The binder covers a surface of a putative nucleotidyltransferase from Halanaerobium where a helix rich in aromatic residues lies beside acidic strands and loops. The binder is an antibody Fv, and numbering is sequential along each chain. All structures and binding effects described here are model predictions, not experimental findings.

Target sequence: MSKKYPLLFKDSKKEEKEKRRQEALTKAKEAAKVLKEKYKAEKVVLFGSVLDQDRFYLRSDVDLAVFGLKDELFYKAYAEVMNILSGFEVDLLDYKECRESFKKEIKERGVEL

Starting Fv: VH: QVQLQESGPGLVKPSETLSLTCTVSGFSVTDYSMHWVRQAPGKGLEWLGVILDASNTFYNTPFTSRLTISVDTSKNQFSLKLSSVTAADTAVYYCARPEGLYLLHWGQGTLVTVSS VL: EIVLTQSPDFQSVTPKEKVTITCRASQSVRESLHWYQQKPDQSPKLLIKHADKLISGIPSRFSGSGSGTDFTLTINSLEAEDAATYYCQQSLRLPLTFGQGTKLEIK

A model of the two together, with the target as the first chain:
């Protein structure tokens, strides 16, 4: 029985990772709404492994790039994003400070929220 | 012009509470977060915590039980209290204001010695 | 917590020579790495933000490079006034962390 169904055990781990990835996506959209509405960010882009089911593990980061966030608001915004995405490691990047090669990755492979 | 000035007692006895203020000018304490950093004599910089607004602070792990950072908007001041001090808390204490993600504006620092 | 390890801890250097200081992060901080100079009895002074962006008013002999986990501060032609302790600091994650410092002295 257990020998014939090793995929069933691996499928439950895959389901756990996908459930966690969907939770991250949902919370990232909530965080993006707060960043745009409360902190007046121009836009928010989700990128990195969270976009790829095969690359997102239980310990994976949630990567957000924020556009047009005023410098004086950054730490307040970051703290609120960390609270919304409680249970995840969160990278909040200031798009205007990123290098051009990384800006290209965000624009080409990211998903605007 | 942005200016920050730390002030406090200079000498604190072991087991007592260290209390410092950071008086700022050139900006309102309601508009910016404030970070506290210390440096033991001959040692490196150690980040203590940040106050984001009157209700939101984040403290470095070793200090979560002893550190309180607060703001007084009427006096345009930030404050730091560190309870149950020992000789290991002897340091120069700085307040620092960020610009975005980096600490651009620093006070001159104030030495606090913990000694009997 | 992200640990930053600087190398070397100490360096005695001759004026006009090139100096290189490294900072290694225990995990990627992308470009959220900043460099400070601290002279004796003074507050830290920001030199470089976001790995390679020189702060206005800092001499052009200072430069920074790197991303991810490996970063370098370079002083291309050392001057006597550059004798100081240098710190890297990451801002990708709270708690913010500093490297242990690199002390430069003039021969």
């Amino acid at each position: 029985m257990s020998k014939k169904y090793p995929l069933l055990f691996k499928d439950s781990k895959k389901e756990e990772k996908e459930k966690r990835r969907q939770e991250a996506l949902t919370k990232a959209k909530e965080a993006a709404k707060v960043l745009k509405e409360k902190y007046k960010a121009e836009k928010v882009v989700l990128f990195g492994s969270v976009l790829d089911q095969d690359r997102f593990y239980l310990r994976s980061d949630v990567d957000l790039a924020v556009f047009g966030l005023k410098d004086e608001l950054f730490y307040k915004a970051y703290a609120e994003v960390m609270n919304i995405l409680s249970g995840f490691e969160v990278d909040l990047l200031d798009y205007k400070e990123c290098r051009e090669s990384f800006k290209k990755e965000i624009k080409e492979r990211g998903v605007e929220l | 012009q942005v200016q920050l000035q730390e002030s406090g007692p200079g000498l604190v006895k072991p087991s007592e509470t260290l209390s410092l203020t950071c008086t700022v000018s050139g900006f309102s304490v309601t508009d910016y977060s404030m970070h506290w950093v210390r440096q033991a004599p001959g040692k490196g910089l150690e980040w203590l915590g940040v106050i984001l607004d009157a209700s939101n602070t984040f403290y470095n792990t070793p200090f979560t039980s002893r550190l309180t950072i607060s703001v007084d908007t009427s006096k345009n001041q930030f404050s730091l209290k560190l309870s149950s001090v020992t000789a290991a808390d002897t340091a120069v204490y700085y307040c620092a204001r960020p610009e975005g993600l980096y600490l651009l504006h620093w006070g001159q620092g104030t030495l606090v010695t913990v000694s009997s | 917590e992200i640990v930053l390890t600087q190398s070397p801890d100490f360096q005695s250097v001759t004026p006009k020579e090139k100096v290189t200081i490294t900072c290694r992060a225990s995990q990627s901080v992308r470009e959220s790495l900043h460099w400070y100079q601290q002279k004796p009895d003074q507050s830290p002074k920001l030199l470089i933000k976001h790995a390679d962006k020189l702060i206005s008013g800092i001499p052009s002999r200072f430069s920074g490079s790197g991303s991810g986990t490996d970063f370098t501060l370079t002083i291309n032609s050392l001057e006597a006034e550059d004798a100081a302790t240098y710190y890297c600091q990451q801002s990708l994650r709270l708690p913010l962390t500093f490297g242990q410092g690199t002390k430069l002295e003039i021969k």

In the starting complex, both antibody chains meet target Tyr75 on this helix. The light chain also reaches target Asp61, Asp63, Glu89 and Asp91, along with Glu97 and Arg99. Each step is compared with the parent sequence, the best design up to that point.

## Step 1: light-chain Ser91

The light-chain Ser91 to Val mutant is classified computationally as affinity-reducing. Ser91, in CDR-L3, only grazes target Tyr75. The valine variant cannot be placed reliably, so its contacts offer no explanation.

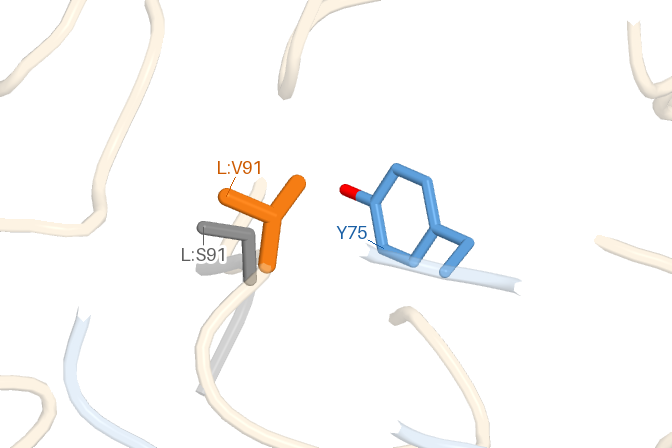
Light-chain Ser91 to Val beside target Tyr75, with the old side chain gray, the new one orange and the target blue. Throughout, dashed lines are the polar contacts of just the one model drawn; the discussion ignores those that don't recur across predictions.

## Step 2: heavy-chain Gly100

The predicted outcome of heavy-chain Gly100 to His is a loss of binding. This CDR-H3 glycine lightly contacts target Asp71, Phe74 and Tyr75. Histidine yields no dependable structure, and there may be too little room for its ring.

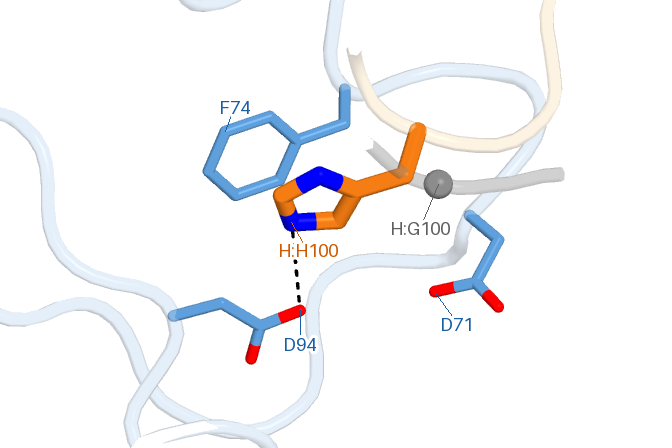
Heavy-chain Gly100 to His, with target Asp71, Phe74 and Asp94.

## Step 3: light-chain Arg30

By the model's reckoning, the light-chain Arg30 to Gln variant is a weaker binder than the parent sequence. Arg30, in CDR-L1, forms salt bridges with target Asp63 and Asp91 and lies against target Phe47, Leu93 and Phe102. The variant's placement is uncertain, but a neutral glutamine cannot supply that charge pairing.

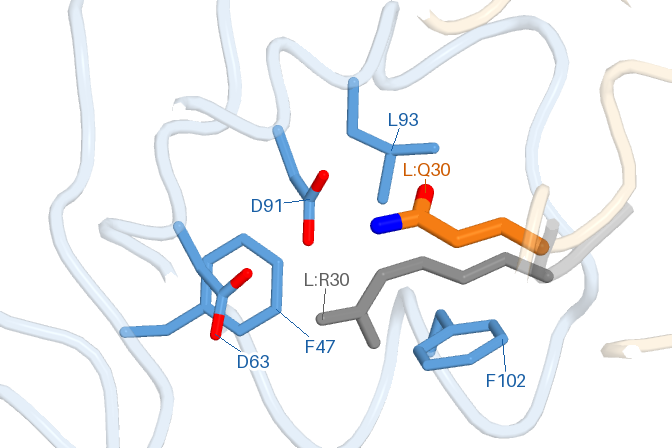
Light-chain Arg30 to Gln, with target Phe47, Asp63, Asp91, Leu93 and Phe102.

## Step 4: light-chain Leu92 and Leu96

Computationally, the binder carrying light-chain Leu92 to Asn and Leu96 to Asp, both in CDR-L3, binds more favorably and becomes the parent sequence. Asn92 keeps the backbone hydrogen bond to target Tyr78 but loses the leucine's contact with target Asp91. Asp96 rests against target Tyr75, as leucine does, and adds a hydrogen bond to it.

Among other shifts, heavy-chain Val50 and Leu52 gain packing, while heavy-chain Thr30 and Leu101 lose backbone hydrogen bonds. This step alone cannot separate the two mutations.

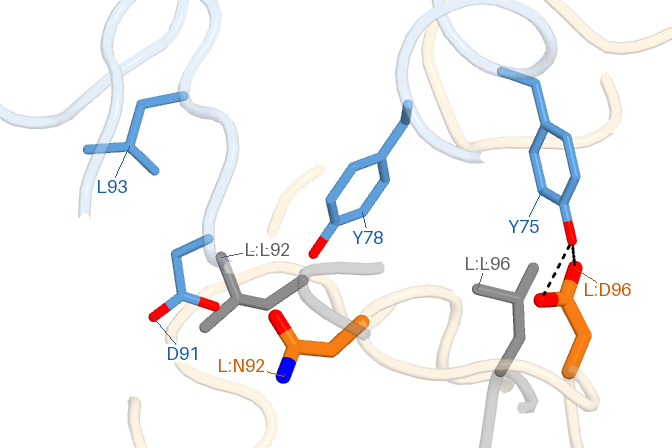
Light-chain Leu92 to Asn and Leu96 to Asp, with target Tyr75, Tyr78, Asp91 and Leu93.

## Step 5: heavy-chain Asp53

Heavy-chain Asp53 to Trp pushes predicted binding sharply downward. Asp53, in CDR-H2, has only marginal contact with target Lys76, and the variant has no reliable pose. Added bulk or the loss of a negative charge near the lysine could be responsible.

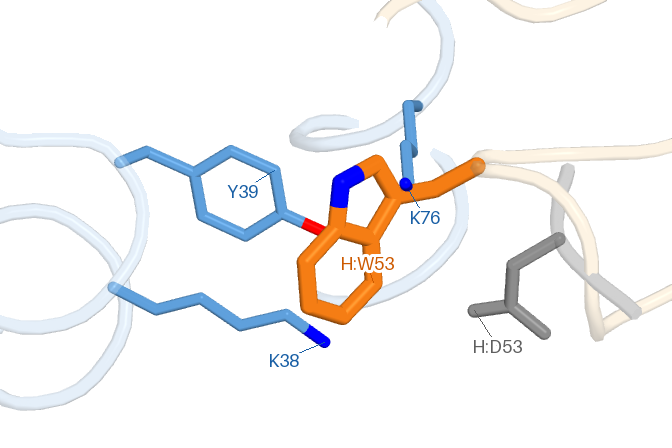
Heavy-chain Asp53 to Trp, laid onto the parent's pose, with target Lys38, Tyr39 and Lys76.

## Step 6: light-chain Asn92

The light-chain Asn92 to Leu mutant is classified by the model as affinity-enhancing and is carried forward. Both residues make the backbone hydrogen bond to target Tyr78, so that contact does not explain the gain. The new parent sequence differs from the start only by light-chain Leu96 to Asp, which isolates that mutation as the helpful part of step 4.

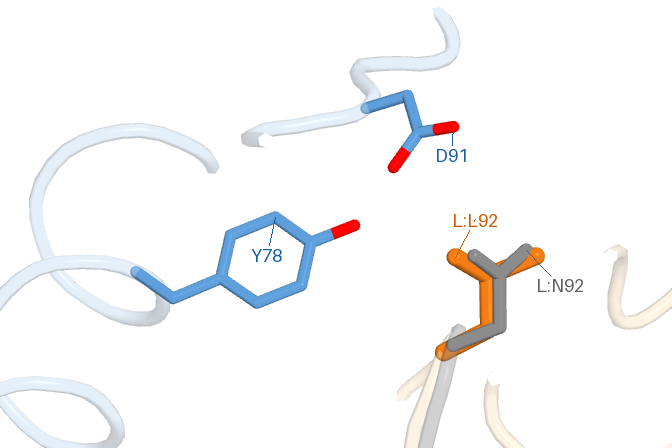
Light-chain Asn92 to Leu, with target Tyr78 and Asp91.

## Step 7: light-chain Leu94

The computed outcome of light-chain Leu94 to Glu is a large loss of binding. In the parent, this CDR-L3 leucine sits against target Tyr75 and Met82. The variant is not placed with confidence, but a charged side chain is probably a poor match for this nonpolar patch.

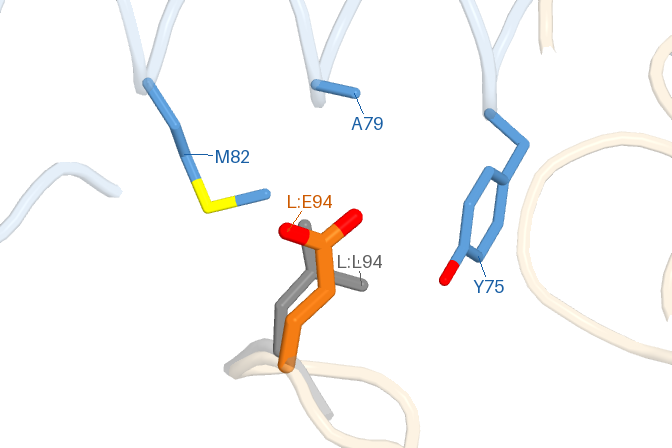
Light-chain Leu94 to Glu, laid onto the parent's pose, with target Tyr75, Ala79 and Met82.

## Step 8: heavy-chain Gly100

The model rates the heavy-chain Gly100 to Arg variant a far weaker binder than the parent sequence. Gly100 now shares a backbone-to-backbone hydrogen bond with target Asp71. Arginine instead forms salt bridges with target Asp71, Asp94 and Glu97, but it approaches the like charge of target Lys96, and heavy-chain Pro98 loses contact with target Tyr75. Since histidine also fares worse, the loop probably depends on glycine's small size or backbone freedom.

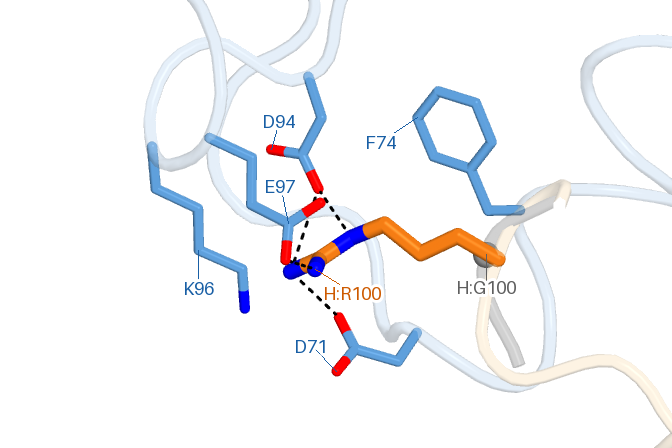
Heavy-chain Gly100 to Arg, with target Asp71, Phe74, Asp94, Lys96 and Glu97.

## Step 9: heavy-chain Glu99

Computationally, the binder carrying heavy-chain Glu99 to Asp binds much less favorably than the parent sequence. Glu99, in CDR-H3, lies near the like charge of target Asp71. Aspartate keeps the charge on a shorter side chain and gives no trustworthy structure, leaving the loss unexplained.

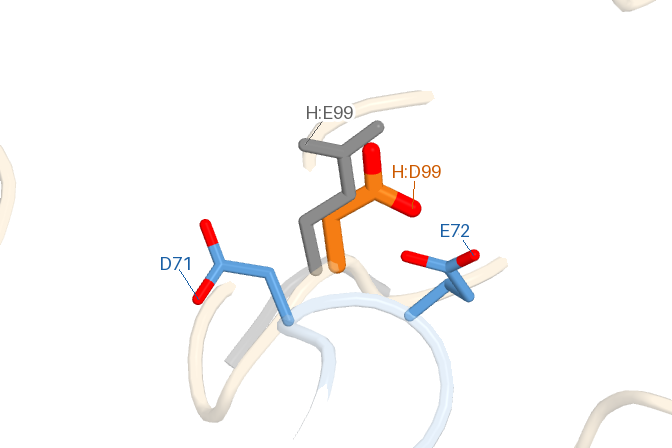
Heavy-chain Glu99 to Asp, with target Asp71 and Glu72.

## Step 10: heavy-chain Leu101

Heavy-chain Leu101 to Ser pushes predicted binding upward and is retained. The CDR-H3 leucine contacts target Phe74, Tyr75 and Tyr78, whereas serine stays against Phe74 and makes a backbone hydrogen bond to Tyr75. Heavy-chain Thr30 regains its bond to target Lys76 and light-chain Glu31 gains one to the backbone of target Arg99, although some other contacts lapse. The smaller residue may let the loop settle better against the helix.

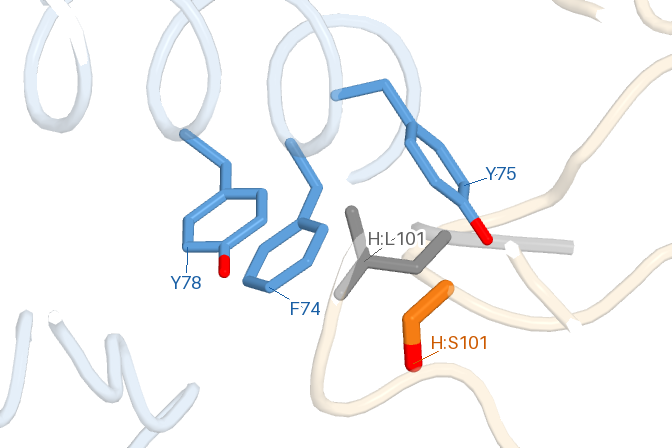
Heavy-chain Leu101 to Ser, with target Phe74, Tyr75 and Tyr78.

## Step 11: light-chain Arg30

The light-chain Arg30 to Asn mutant is classified computationally as strongly affinity-reducing. Arginine pairs with target Asp63 and Asp91 and leans on target Leu93, while asparagine scarcely reaches Asp91 and Leu93. Together with the glutamine result, this suggests a need for a long, positively charged side chain.

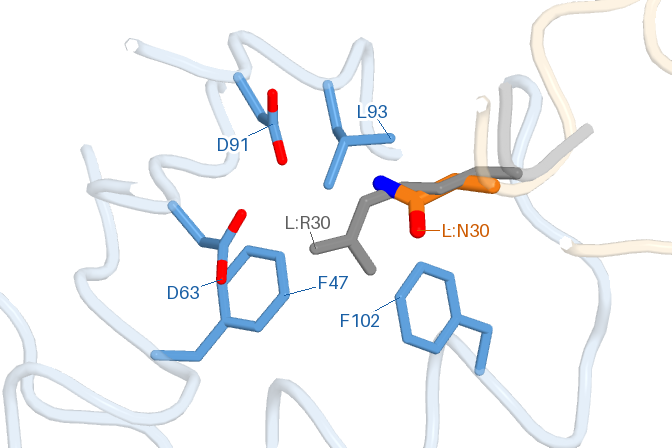
Light-chain Arg30 to Asn, with target Phe47, Asp63, Asp91, Leu93 and Phe102.

## Step 12: heavy-chain Leu52

The predicted outcome of heavy-chain Leu52 to Ala is a gain in binding, and the mutation joins the parent sequence. The CDR-H2 leucine touches target Tyr75, Lys76 and Ala79, and alanine only Tyr75. However, heavy-chain Asn56 now meets target Ala79 and Asn83, and heavy-chain Phe58 meets target Met82, while light-chain Leu94 leaves target Tyr75. Removing bulk seems to let the rest of CDR-H2 approach the helix.

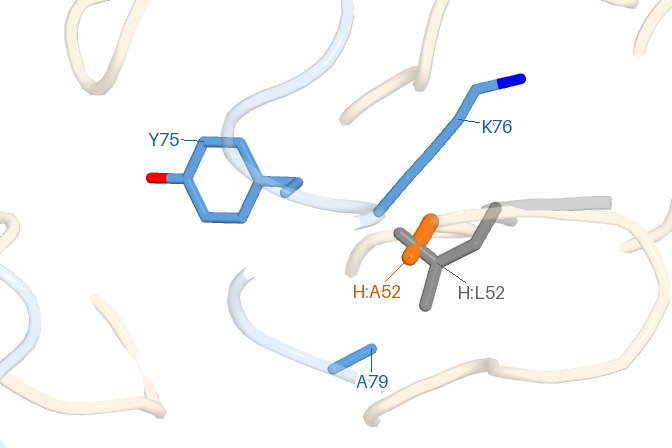
Heavy-chain Leu52 to Ala, with target Tyr75, Lys76 and Ala79.

## Step 13: heavy-chain Thr30

By the model's reckoning, the heavy-chain Thr30 to Ser variant is about as good a binder as the parent sequence, which stays unchanged. This CDR-H1 position hydrogen-bonds to target Lys76 through its backbone in both cases, so threonine's methyl group appears dispensable.

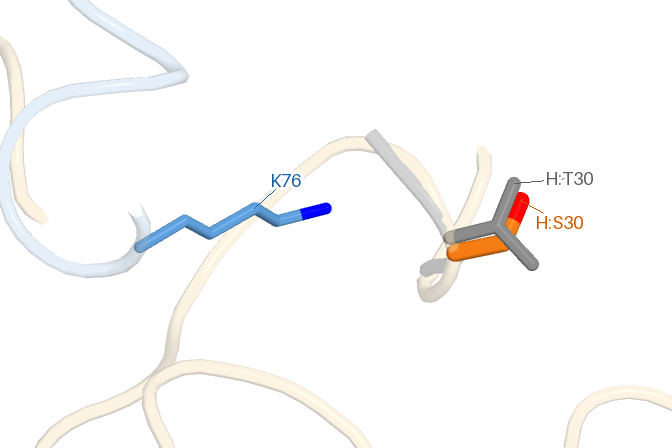
Heavy-chain Thr30 to Ser, with target Lys76.

## Step 14: heavy-chain Asn56

Computationally, the binder carrying heavy-chain Asn56 to Ile binds less favorably than the parent sequence. Isoleucine preserves the CDR-H2 contact with target Ala79 but cannot make asparagine's hydrogen bond to target Asn83, the likely source of the loss.

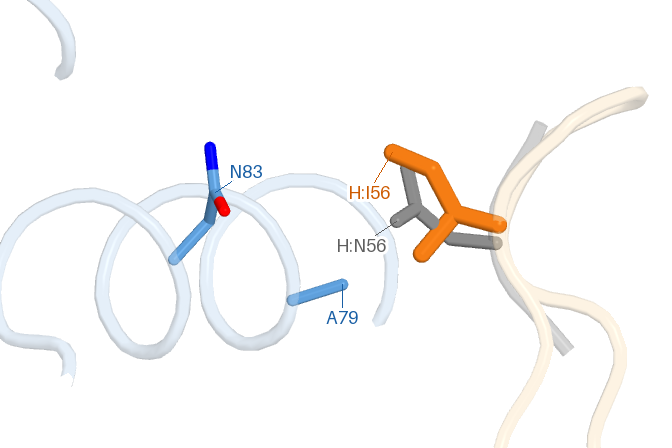
Heavy-chain Asn56 to Ile, with target Ala79 and Asn83.

## Step 15: light-chain Asp96

Light-chain Asp96 to Tyr pushes predicted binding steeply downward. Tyrosine keeps the hydrogen bond to target Tyr75 and adds packing against it. Despite some new contacts elsewhere, heavy-chain Gly100 loses its bond to target Asp71, and light-chain Arg30 loses its hold on target Asp91 and Leu93. The large ring may displace these other parts of the interface.

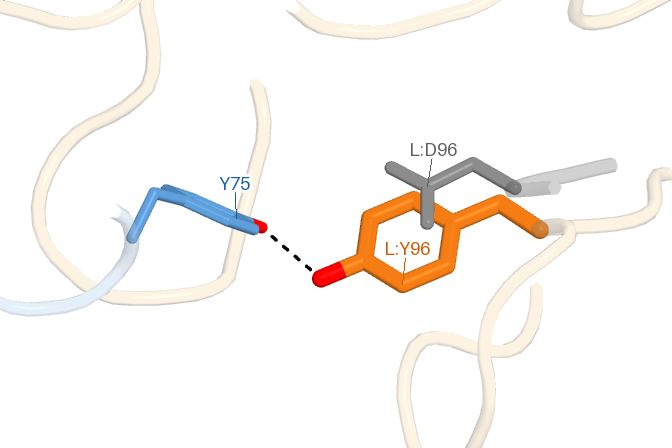
Light-chain Asp96 to Tyr, with target Tyr75.

## Step 16: light-chain Glu31

The light-chain Glu31 to Asp mutant is classified by the model as roughly affinity-neutral and is not adopted. Either acid at this CDR-L1 position forms a salt bridge with target Arg99 and a hydrogen bond to its backbone. Aspartate trades packing against Arg99 for target Phe102, and light-chain Arg30 loses its salt bridge to target Asp91, with little net effect.

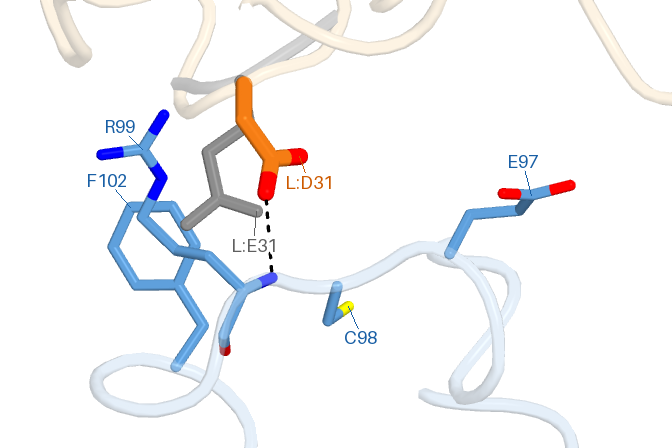
Light-chain Glu31 to Asp, with target Glu97, Cys98, Arg99 and Phe102.

## Final design and target preferences

The best design comes from step 12 and carries heavy-chain Leu52 to Ala, heavy-chain Leu101 to Ser and light-chain Leu96 to Asp. It is predicted to bind far better than the start, and its interface is modelled with confidence.

Final Fv: VH: QVQLQESGPGLVKPSETLSLTCTVSGFSVTDYSMHWVRQAPGKGLEWLGVIADASNTFYNTPFTSRLTISVDTSKNQFSLKLSSVTAADTAVYYCARPEGSYLLHWGQGTLVTVSS VL: EIVLTQSPDFQSVTPKEKVTITCRASQSVRESLHWYQQKPDQSPKLLIKHADKLISGIPSRFSGSGSGTDFTLTINSLEAEDAATYYCQQSLRLPDTFGQGTKLEIK

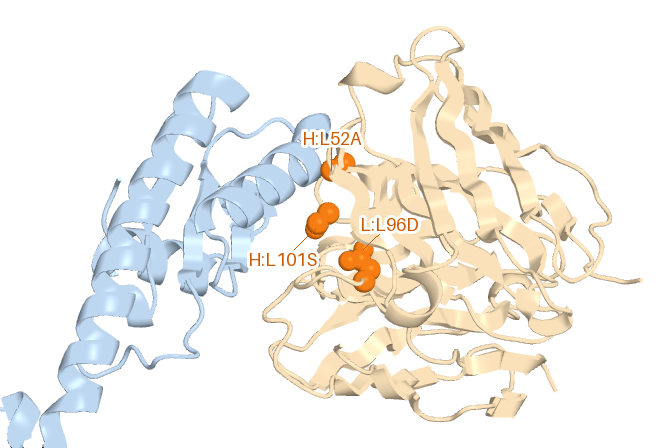
The final complex, with the target pale blue, the binder pale orange and the side chains that differ from the start as orange spheres.

Around target Tyr75, the predictions favor compact side chains: a hydrogen-bonding aspartate at light-chain position 96, and alanine, glycine and serine at heavy-chain positions 52, 100 and 101. Farther along the helix, they favor nonpolar light-chain Leu94 against target Tyr78 and Met82, and polar heavy-chain Asn56 opposite target Asn83.

At target Asp63 and Asp91, they favor the reach and positive charge of light-chain Arg30, with leucine rather than asparagine at light-chain position 92. Light-chain Arg93 also pairs with the acidic patch, although it is never varied. Heavy-chain Asp53 and Glu99 are best kept, for reasons the contacts leave unclear, while heavy-chain Thr30 and light-chain Glu31 tolerate conservative mutations.

The predictions argue against neutralizing light-chain Arg30, placing an acid at light-chain position 94, and putting bulky residues at heavy-chain position 100 or light-chain position 96, even when the larger side chain makes new contacts of its own.